Engineer: The target is a DUF2299 domain-containing protein from Sulfolobaceae.

Target sequence: MKVEELIDIIKWEGFKEALFYGLSECEELGKEFIGITLDNGDGIILRVNPYEYEILYILLYSNKKYSNNDLRLIGIFKSEENGNTYFIYQITNLRNFINMFGNDIKVIYVEVIRDALEDFLYTAMA

Starting nanobody, numbered sequentially along the chain: EVQLVESGGGLVQPGGSLTLSCAASGFTLSSYNMAWYRQAPGKKRELVAFISRSGSTNYMDSVKGRFTISRDNAKNSVYLQMNSLRAEDTAVYYCAAVVYFNEIFSWGQGTLVTVSS

Predicted structure:
């Protein structure tokens, strides 16, 4: 998926700016995962090619259990930092997911994912 | 031992300023995102300001333009400059080290800020 296509689908406040900032940071650091924190407590994980401006896949990271046809559970991550359990879902139909998830969402924060979560993502999606 | 210690809270008049400090020990602050939270009596703890490992910042709407978060990795410390203080800013302010999203690695003990005539 191209970056322009993703920006057309996701209209959350601050998403476009966060995406471009995350792509720039991934390029500088030689990393592939952007983490975007949302004001509803959930996170979006993007695997990217920062040189080609491409999105390889999009994941939902949450402490909530979702039962939804547009989400497929791909992993359960136990954080070594706080001991809490997080669910990682593949978003299988992005437009349907956004319609259900809502448009009244604000991006709080963007960062490049590293450490144990990065290692888990490589294994879970391998 | 992992520890965050806040300081700089106190009583200030409306329109005044305070600088909060948070010193980290037992871990390298540069490895974590840092945040300030606050909790007023009878309210839930809320995010006030956030600064990433790389220095990117975000603020709650009611403090934008008045508060500035900063970090000094060499001093293993994070700061909150609070200007144009209002009565609604009265709360206990907590420093937090954040891994990803809302995953808190460590909380500080809190420092009280009271904005009153």
């Amino acid at each position: 998926m191209k970056v322009e296509e993703l920006i057309d689908i996701i209209k959350w406040e601050g998403f476009k700016e966060a995406l471009f900032y995350g792509l720039s940071e991934c390029e500088e650091l030689g990393k592939e995962f952007i983490g975007i924190t949302l004001d509803n407590g959930d996170g979006i994980i993007l695997r990217v090619n920062p040189y080609e401006y491409e999105i390889l896949y999009i994941l939902l990271y949450s402490n909530k259990k979702y039962s939804n046809n547009d989400l497929r559970l791909i992993g359960i991550f136990k954080s070594e930092e706080n001991g809490n359990t997080y669910f990682i879902y593949q978003i299988t139909n992005l437009r349907n997911f956004i319609n259900m998830f809502g448009n009244d969402i604000k991006v709080i924060y963007v960062e490049v994912i590293r450490d144990a979560l990065e290692d888990f993502l490589y294994t879970a999606m391998a | 031992e992992v520890q965050l210690v806040e300081s700089g809270g106190g009583l200030v008049q409306p329109g005044g300023s305070l600088t909060l400090s948070c010193a980290a020990s037992g871990f390298t602050l540069s490895s974590y995102n840092m945040a300030w939270y606050r909790q007023a009596p009878g309210k839930k703890r809320e995010l006030v300001a956030f600064i990433s490992r790389s220095g990117s910042t975000n603020y709650m709407d009611s403090v934008k333009g008045r508060f500035t978060i900063s970090r000094d990795n060499a001093k293993n410390s994070v700061y909150l400059q609070m200007n144009s203080l209002r009565a609604e800013d009265t709360a206990v302010y907590y420093c937090a080290a954040v891994v990803y999203f809302n995953e808190i690695f460590s909380w500080g003990q809190g420092t009280l800020v009271t904005v009153s005539s």

Analyst: All structures and binding effects discussed here are computed predictions, not measurements.

Engineer: What is the predicted verdict on Y100E, in the binder's CDR3?

Analyst: Detrimental. The tyrosine lies against target E111, I113, R114 and L117 and hydrogen-bonds to the R114 backbone. With glutamate, no reliable complex emerges. Losing the ring and bringing a negative charge near target E111 are both plausible causes. The starting design remains the incumbent.

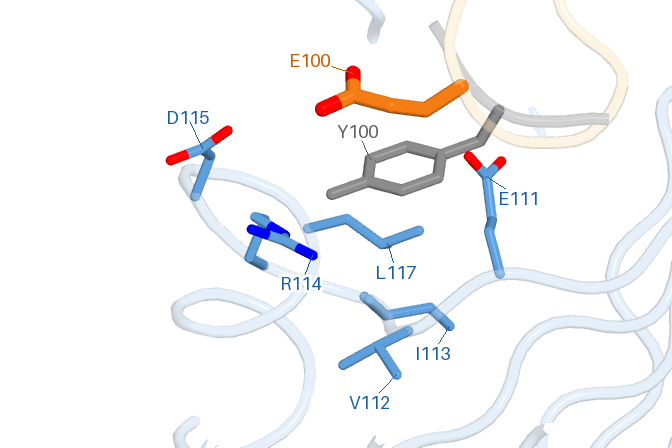
Y100E beside target E111, I113, R114 and L117, with the old side chain gray, the new one orange and target residues blue. Dashes in these pictures mark polar contacts in a single prediction; only those that persist from model to model count as bonds in the text.

Engineer: Does F50V in CDR2, with E103S in CDR3, leave predicted binding intact?

Analyst: Yes, essentially untouched. Valine keeps the contact with target Y109 and adds I108. Serine gives up hydrogen bonds to target Y61 and S79, and bonds to Y86 instead of resting against it. Elsewhere, binder R53 loses its salt bridge to target E111 while CDR2 gains other contacts. These changes may offset one another, and neither substitution is kept.

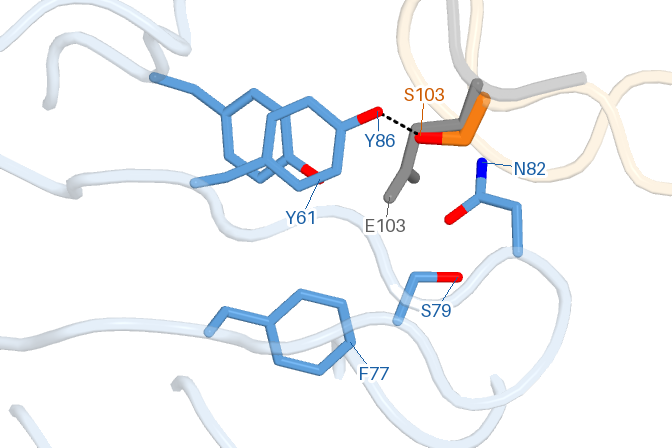
E103S with target Y61, S79 and Y86.

Engineer: Do S54G and S56Y, together in CDR2, push the modelled affinity up or down?

Analyst: Up. Both serines only graze Y21, on a target helix. Now both positions make backbone hydrogen bonds with it, and the new tyrosine nestles against target Y21, Y109 and V110. The ring probably covers exposed surface, while glycine may help the loop turn, but their contributions cannot be separated. This design becomes the incumbent.

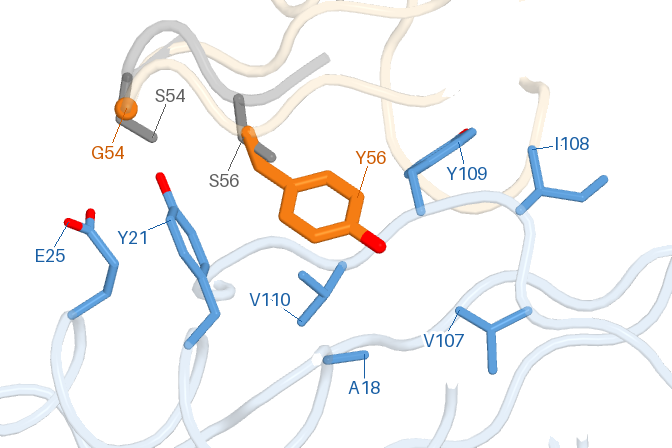
S54G and S56Y with target Y21, Y109 and V110.

Engineer: Which better describes the prediction for S52M in CDR2 plus Y100N: a stronger binder than the incumbent, or a weaker one?

Analyst: A far weaker one, with no dependable placement on the target. Binder S52 only brushes target Y21 and V110, whereas Y100 lies against target E111, I113 and L117 and hydrogen-bonds to D115 and the R114 backbone. Asparagine probably cannot replace that ring, though methionine may contribute to the loss. Both are dropped.

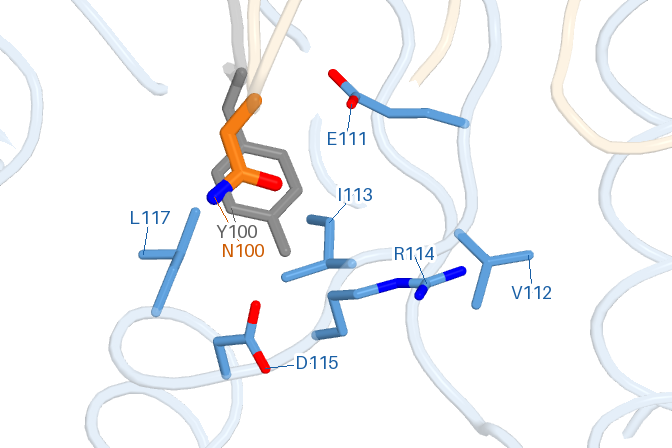
Y100N with target E111, I113, D115 and L117.

Engineer: Is Y100S alone expected to increase affinity for the target?

Analyst: No, a large decrease is expected, and the incumbent stays. No credible bound arrangement appears. Serine offers a hydroxyl, as tyrosine does, but lacks its reach and broad face. As with glutamate, the likely problem is lost packing against target I113 and L117.

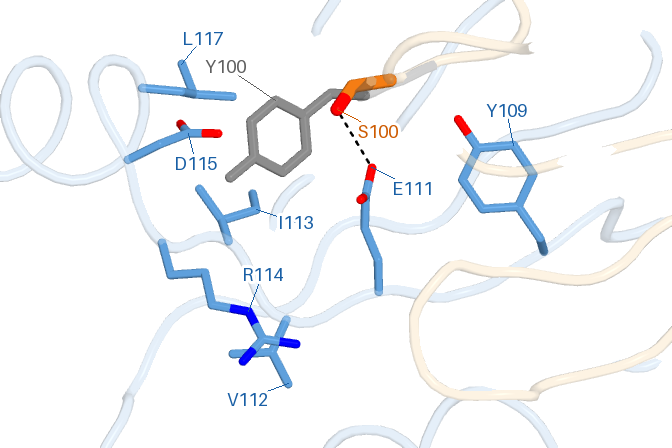
Y100S with target E111, I113, R114 and L117.

Engineer: What is the computed verdict on Y56S combined with V98L in CDR3?

Analyst: Strongly detrimental, so neither is kept. The reversion removes the ring that covers target Y21, Y109 and V110, and the binder cannot be placed reliably. Binder V98 hardly reaches target Y109, which makes the lost tyrosine the more obvious suspect, but a larger residue at 98 could also disturb CDR3.

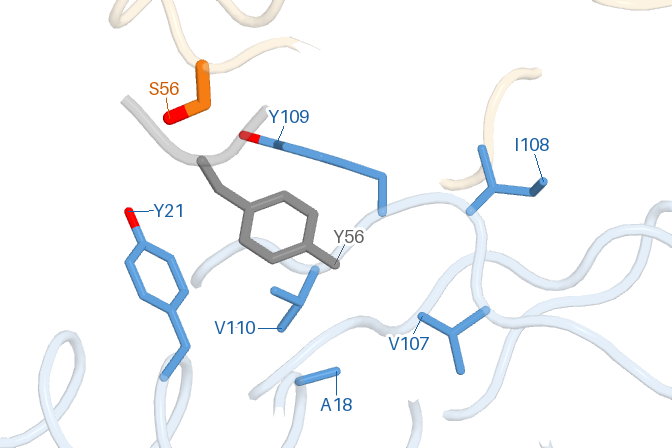
Y56S with target Y21, Y109 and V110.

Engineer: Does R53D, in CDR2, leave binding intact?

Analyst: No, it is predicted to impair binding. Binder R53 rests against target R114 despite their like charges, so an acid might seem a better partner. Yet the short aspartate scarcely reaches R114. Arginine's packing may be worth more than the repulsion costs, and it stays.

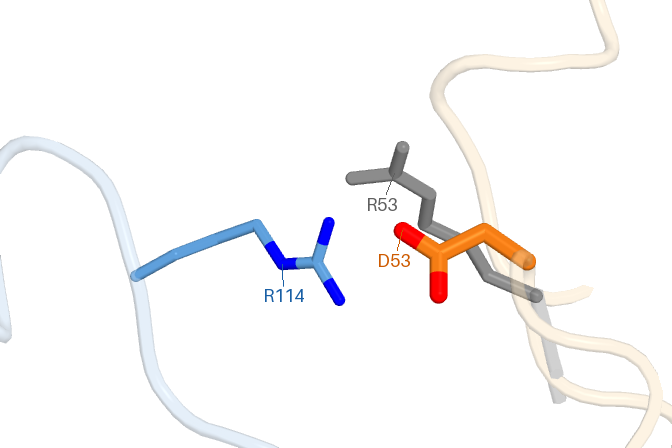
R53D with target R114.

Engineer: In your view, does G54K move the predicted affinity up or down?

Analyst: Down. Binder G54 makes a backbone hydrogen bond with target Y21, while the lysine design has no trustworthy bound structure. This turn may need glycine's flexibility or lack room for a long side chain. The incumbent keeps glycine.

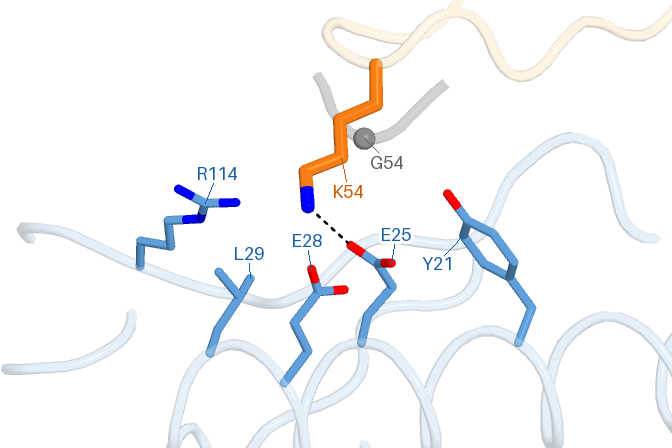
G54K with target Y21, E25, E28 and R114.

Engineer: Is the design with N58P in CDR2 and V98K modelled as a stronger binder or a weaker one?

Analyst: A weaker one, and it is set aside. Binder N58 hydrogen-bonds to the backbone of target V107 and I108 and leans on I108, whereas V98 only skims target Y109. Proline cannot donate a hydrogen bond, and lysine adds charge at a hydrophobic position. Either could matter, and the new complex is too uncertain to tell.

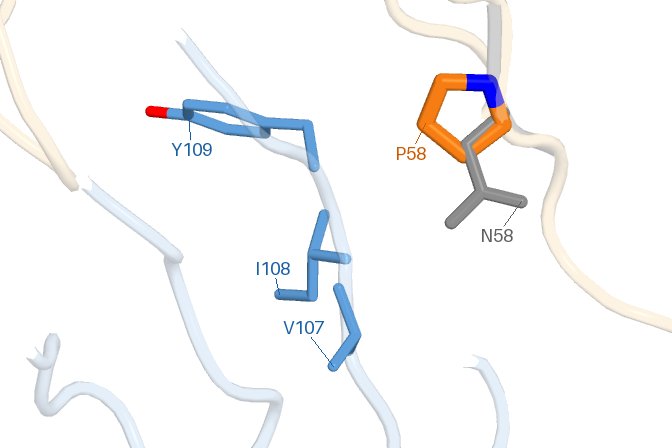
N58P laid onto the earlier design's pose, with target V107, I108 and Y109.

Engineer: Is Y100H expected to raise the affinity?

Analyst: Yes, an increase is expected. Histidine lies against target E111, I113, R114 and L117, keeps the bond to the R114 backbone, and hydrogen-bonds to E111 in place of D115. Next door, binder F101 gains a backbone bond to target E111 and contact with I113, and binder N102 now bonds to target Y109 through its side chain instead of its backbone.

Unlike glutamate, asparagine or serine, histidine preserves a flat aromatic ring, and its smaller size may let the loop settle closer. This is the new incumbent.

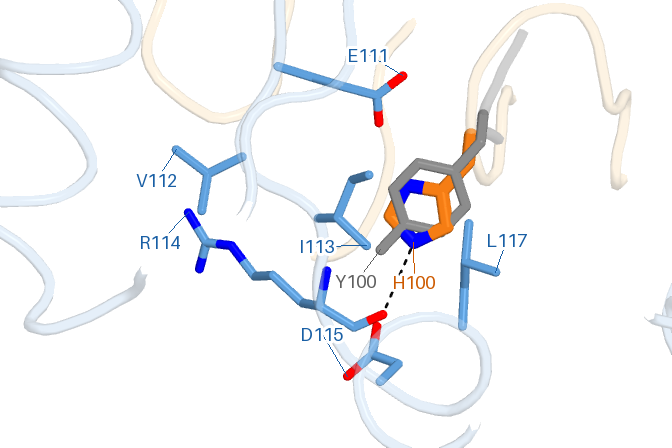
Y100H with target E111, I113, R114, D115 and L117.

Engineer: And the predicted verdict on N58S?

Analyst: Beneficial, so it joins the incumbent. Serine keeps the hydrogen bond to the backbone of target I108, on a strand, while giving up asparagine's packing there. A small donor appears sufficient, but the contacts do not explain the gain.

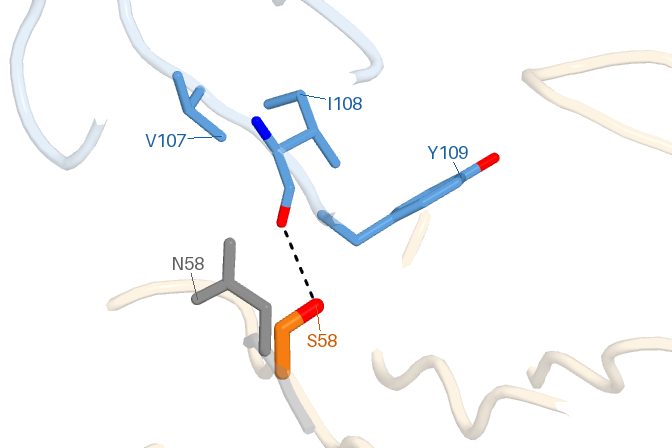
N58S with target V107, I108 and Y109.

Engineer: Does S58T, with F101L in CDR3, leave binding intact?

Analyst: No, predicted binding suffers greatly. Binder F101 spreads across target G35, I36, T37, G43, I44, I45, Y61 and I113. Leucine keeps the backbone bonds to target Y109 and E111 but loses T37, G43, I44 and I113. Glycines leave a strand's surface open, which probably suits a flat ring. Threonine also loses the bond to target I108, and binder N102 its bond to target Y109, so neither substitution takes sole blame. Both are discarded.

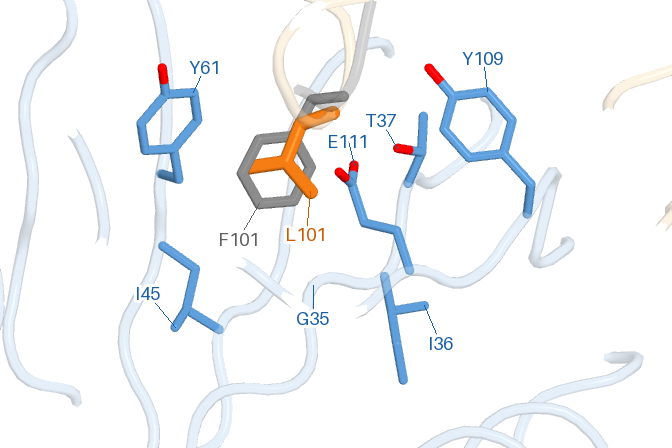
F101L with target G35, I36, T37, I45 and Y61.

Engineer: Does V99R, in CDR3, send the computed affinity up or down?

Analyst: Down, so valine stays. Arginine keeps the packing against E81, in a target loop, and even adds a salt bridge to it. Elsewhere, binder D61 comes near the like-charged target E13. The contacts give no clear explanation, though an exposed salt bridge often barely repays the cost of shedding water.

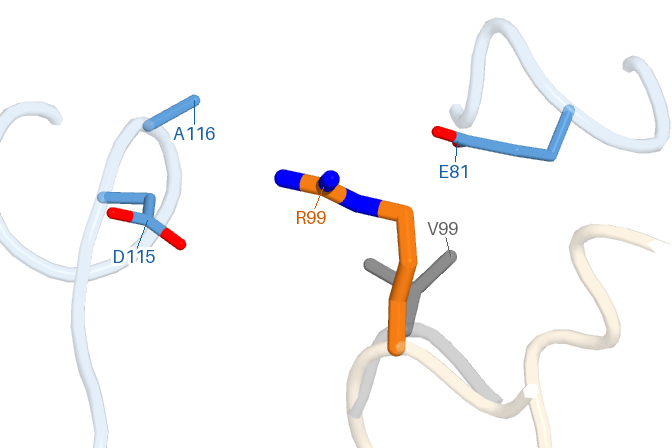
V99R with target E81, D115 and A116.

Engineer: Which fits V99G plus H100Y: stronger than the incumbent, or weaker?

Analyst: Much weaker, by prediction. Glycine loses the contact with target E81, and tyrosine bonds to target D115 instead of E111. Binder F101 also loses its backbone bonds to target Y109 and E111, suggesting a shifted loop. The earlier comparison favors histidine over tyrosine, but glycine's share of the loss is unknown. The incumbent stands.

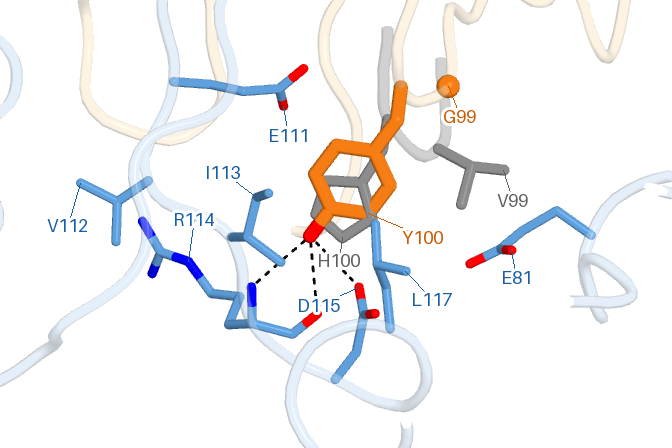
V99G and H100Y with target E81, E111, I113 and D115.

Engineer: Is N33L in CDR1, with I104P in CDR3, expected to improve affinity?

Analyst: No, a large drop is expected, with no convincing complex. Leucine cannot reproduce the hydrogen bond from binder N33 to target E111. Binder I104 has only glancing contact with target N82, but proline could reshape CDR3. Either might be responsible, and neither carries forward.

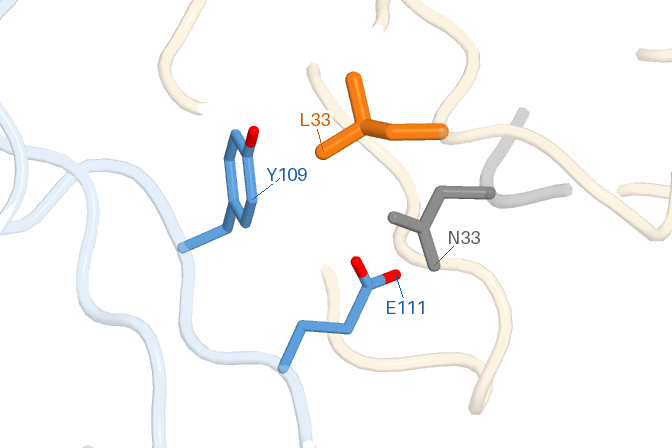
N33L with target Y109 and E111.

Engineer: What is the modelled verdict on N102G, in CDR3?

Analyst: Strongly detrimental. The side-chain hydrogen bond to target Y109 gives way to a backbone one, and binder F101 and framework L47 lose their contacts with Y109. Binder E103 trades its bond to target Y61 for bonds to N82 and Y86. Asparagine probably holds the loop in position better than flexible glycine does, and it is retained.

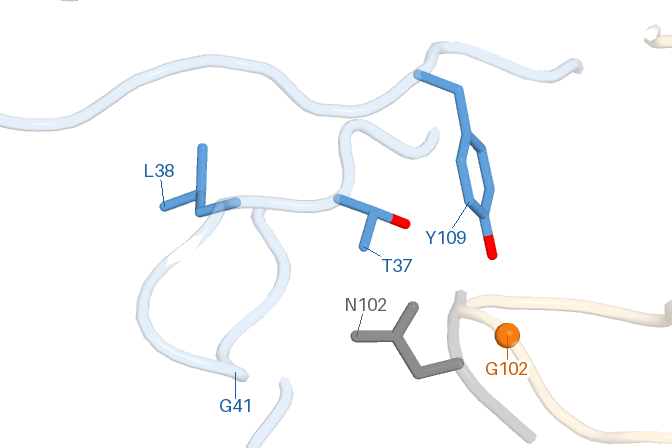
N102G with target T37, L38, G41 and Y109.

Engineer: Does S52N leave predicted binding intact?

Analyst: Yes, about unchanged. Serine sits at the fringe of target Y21 and V110, while asparagine hydrogen-bonds to target E25 and the V110 backbone. Those bonds may merely replace ones made with water. The substitution is not adopted.

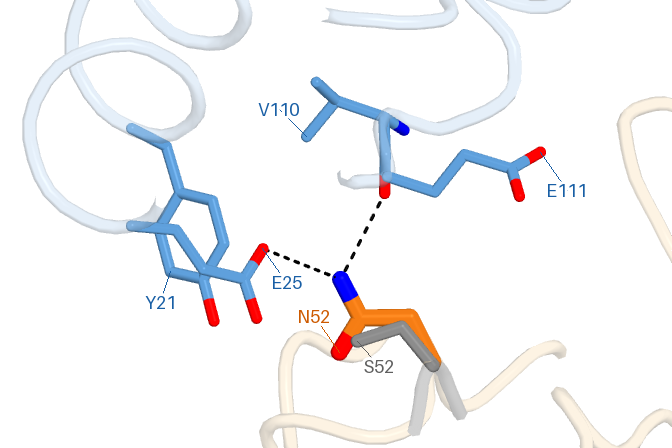
S52N with target Y21, E25 and V110.

Engineer: Which design is best overall?

Analyst: The one carrying S54G, S56Y, N58S and Y100H. It is predicted to bind far better than the starting design, with moderate confidence in the interface.

Final sequence: EVQLVESGGGLVQPGGSLTLSCAASGFTLSSYNMAWYRQAPGKKRELVAFISRGGYTSYMDSVKGRFTISRDNAKNSVYLQMNSLRAEDTAVYYCAAVVHFNEIFSWGQGTLVTVSS

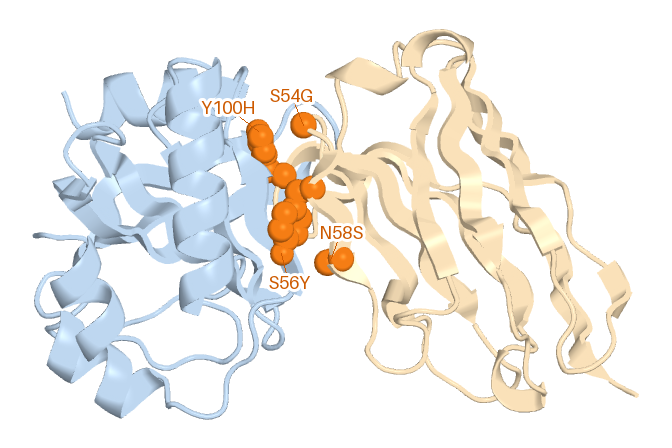
The whole final complex, with the target pale blue, the binder pale orange and side chains that differ from the start as orange spheres.

Engineer: What does this target want from a binder?

Analyst: The predictions favor aromatic packing supported by hydrogen bonds along the target's I108 to R114 stretch. In the binder's CDR3, that means a ring at 100, preferably histidine, and asparagine at 102 to engage target Y109. F101 covers the strand surface around target G35 and G43, although its contribution is not isolated.

In CDR2, they favor glycine at 54 together with tyrosine at 56 against target Y21, arginine over aspartate at 53, and serine at 58 for the target's I108 backbone. Around this core, binder N33 bonds to target E111, and binder Y32, V99 and F105 meet target E81.

They argue against ringless polar residues at binder position 100, lysine at 54 and glycine at 102. They also caution against choosing substitutions by charge pairing or added hydrogen bonds alone: R53D and V99R weaken predicted binding, and S52N leaves it about the same.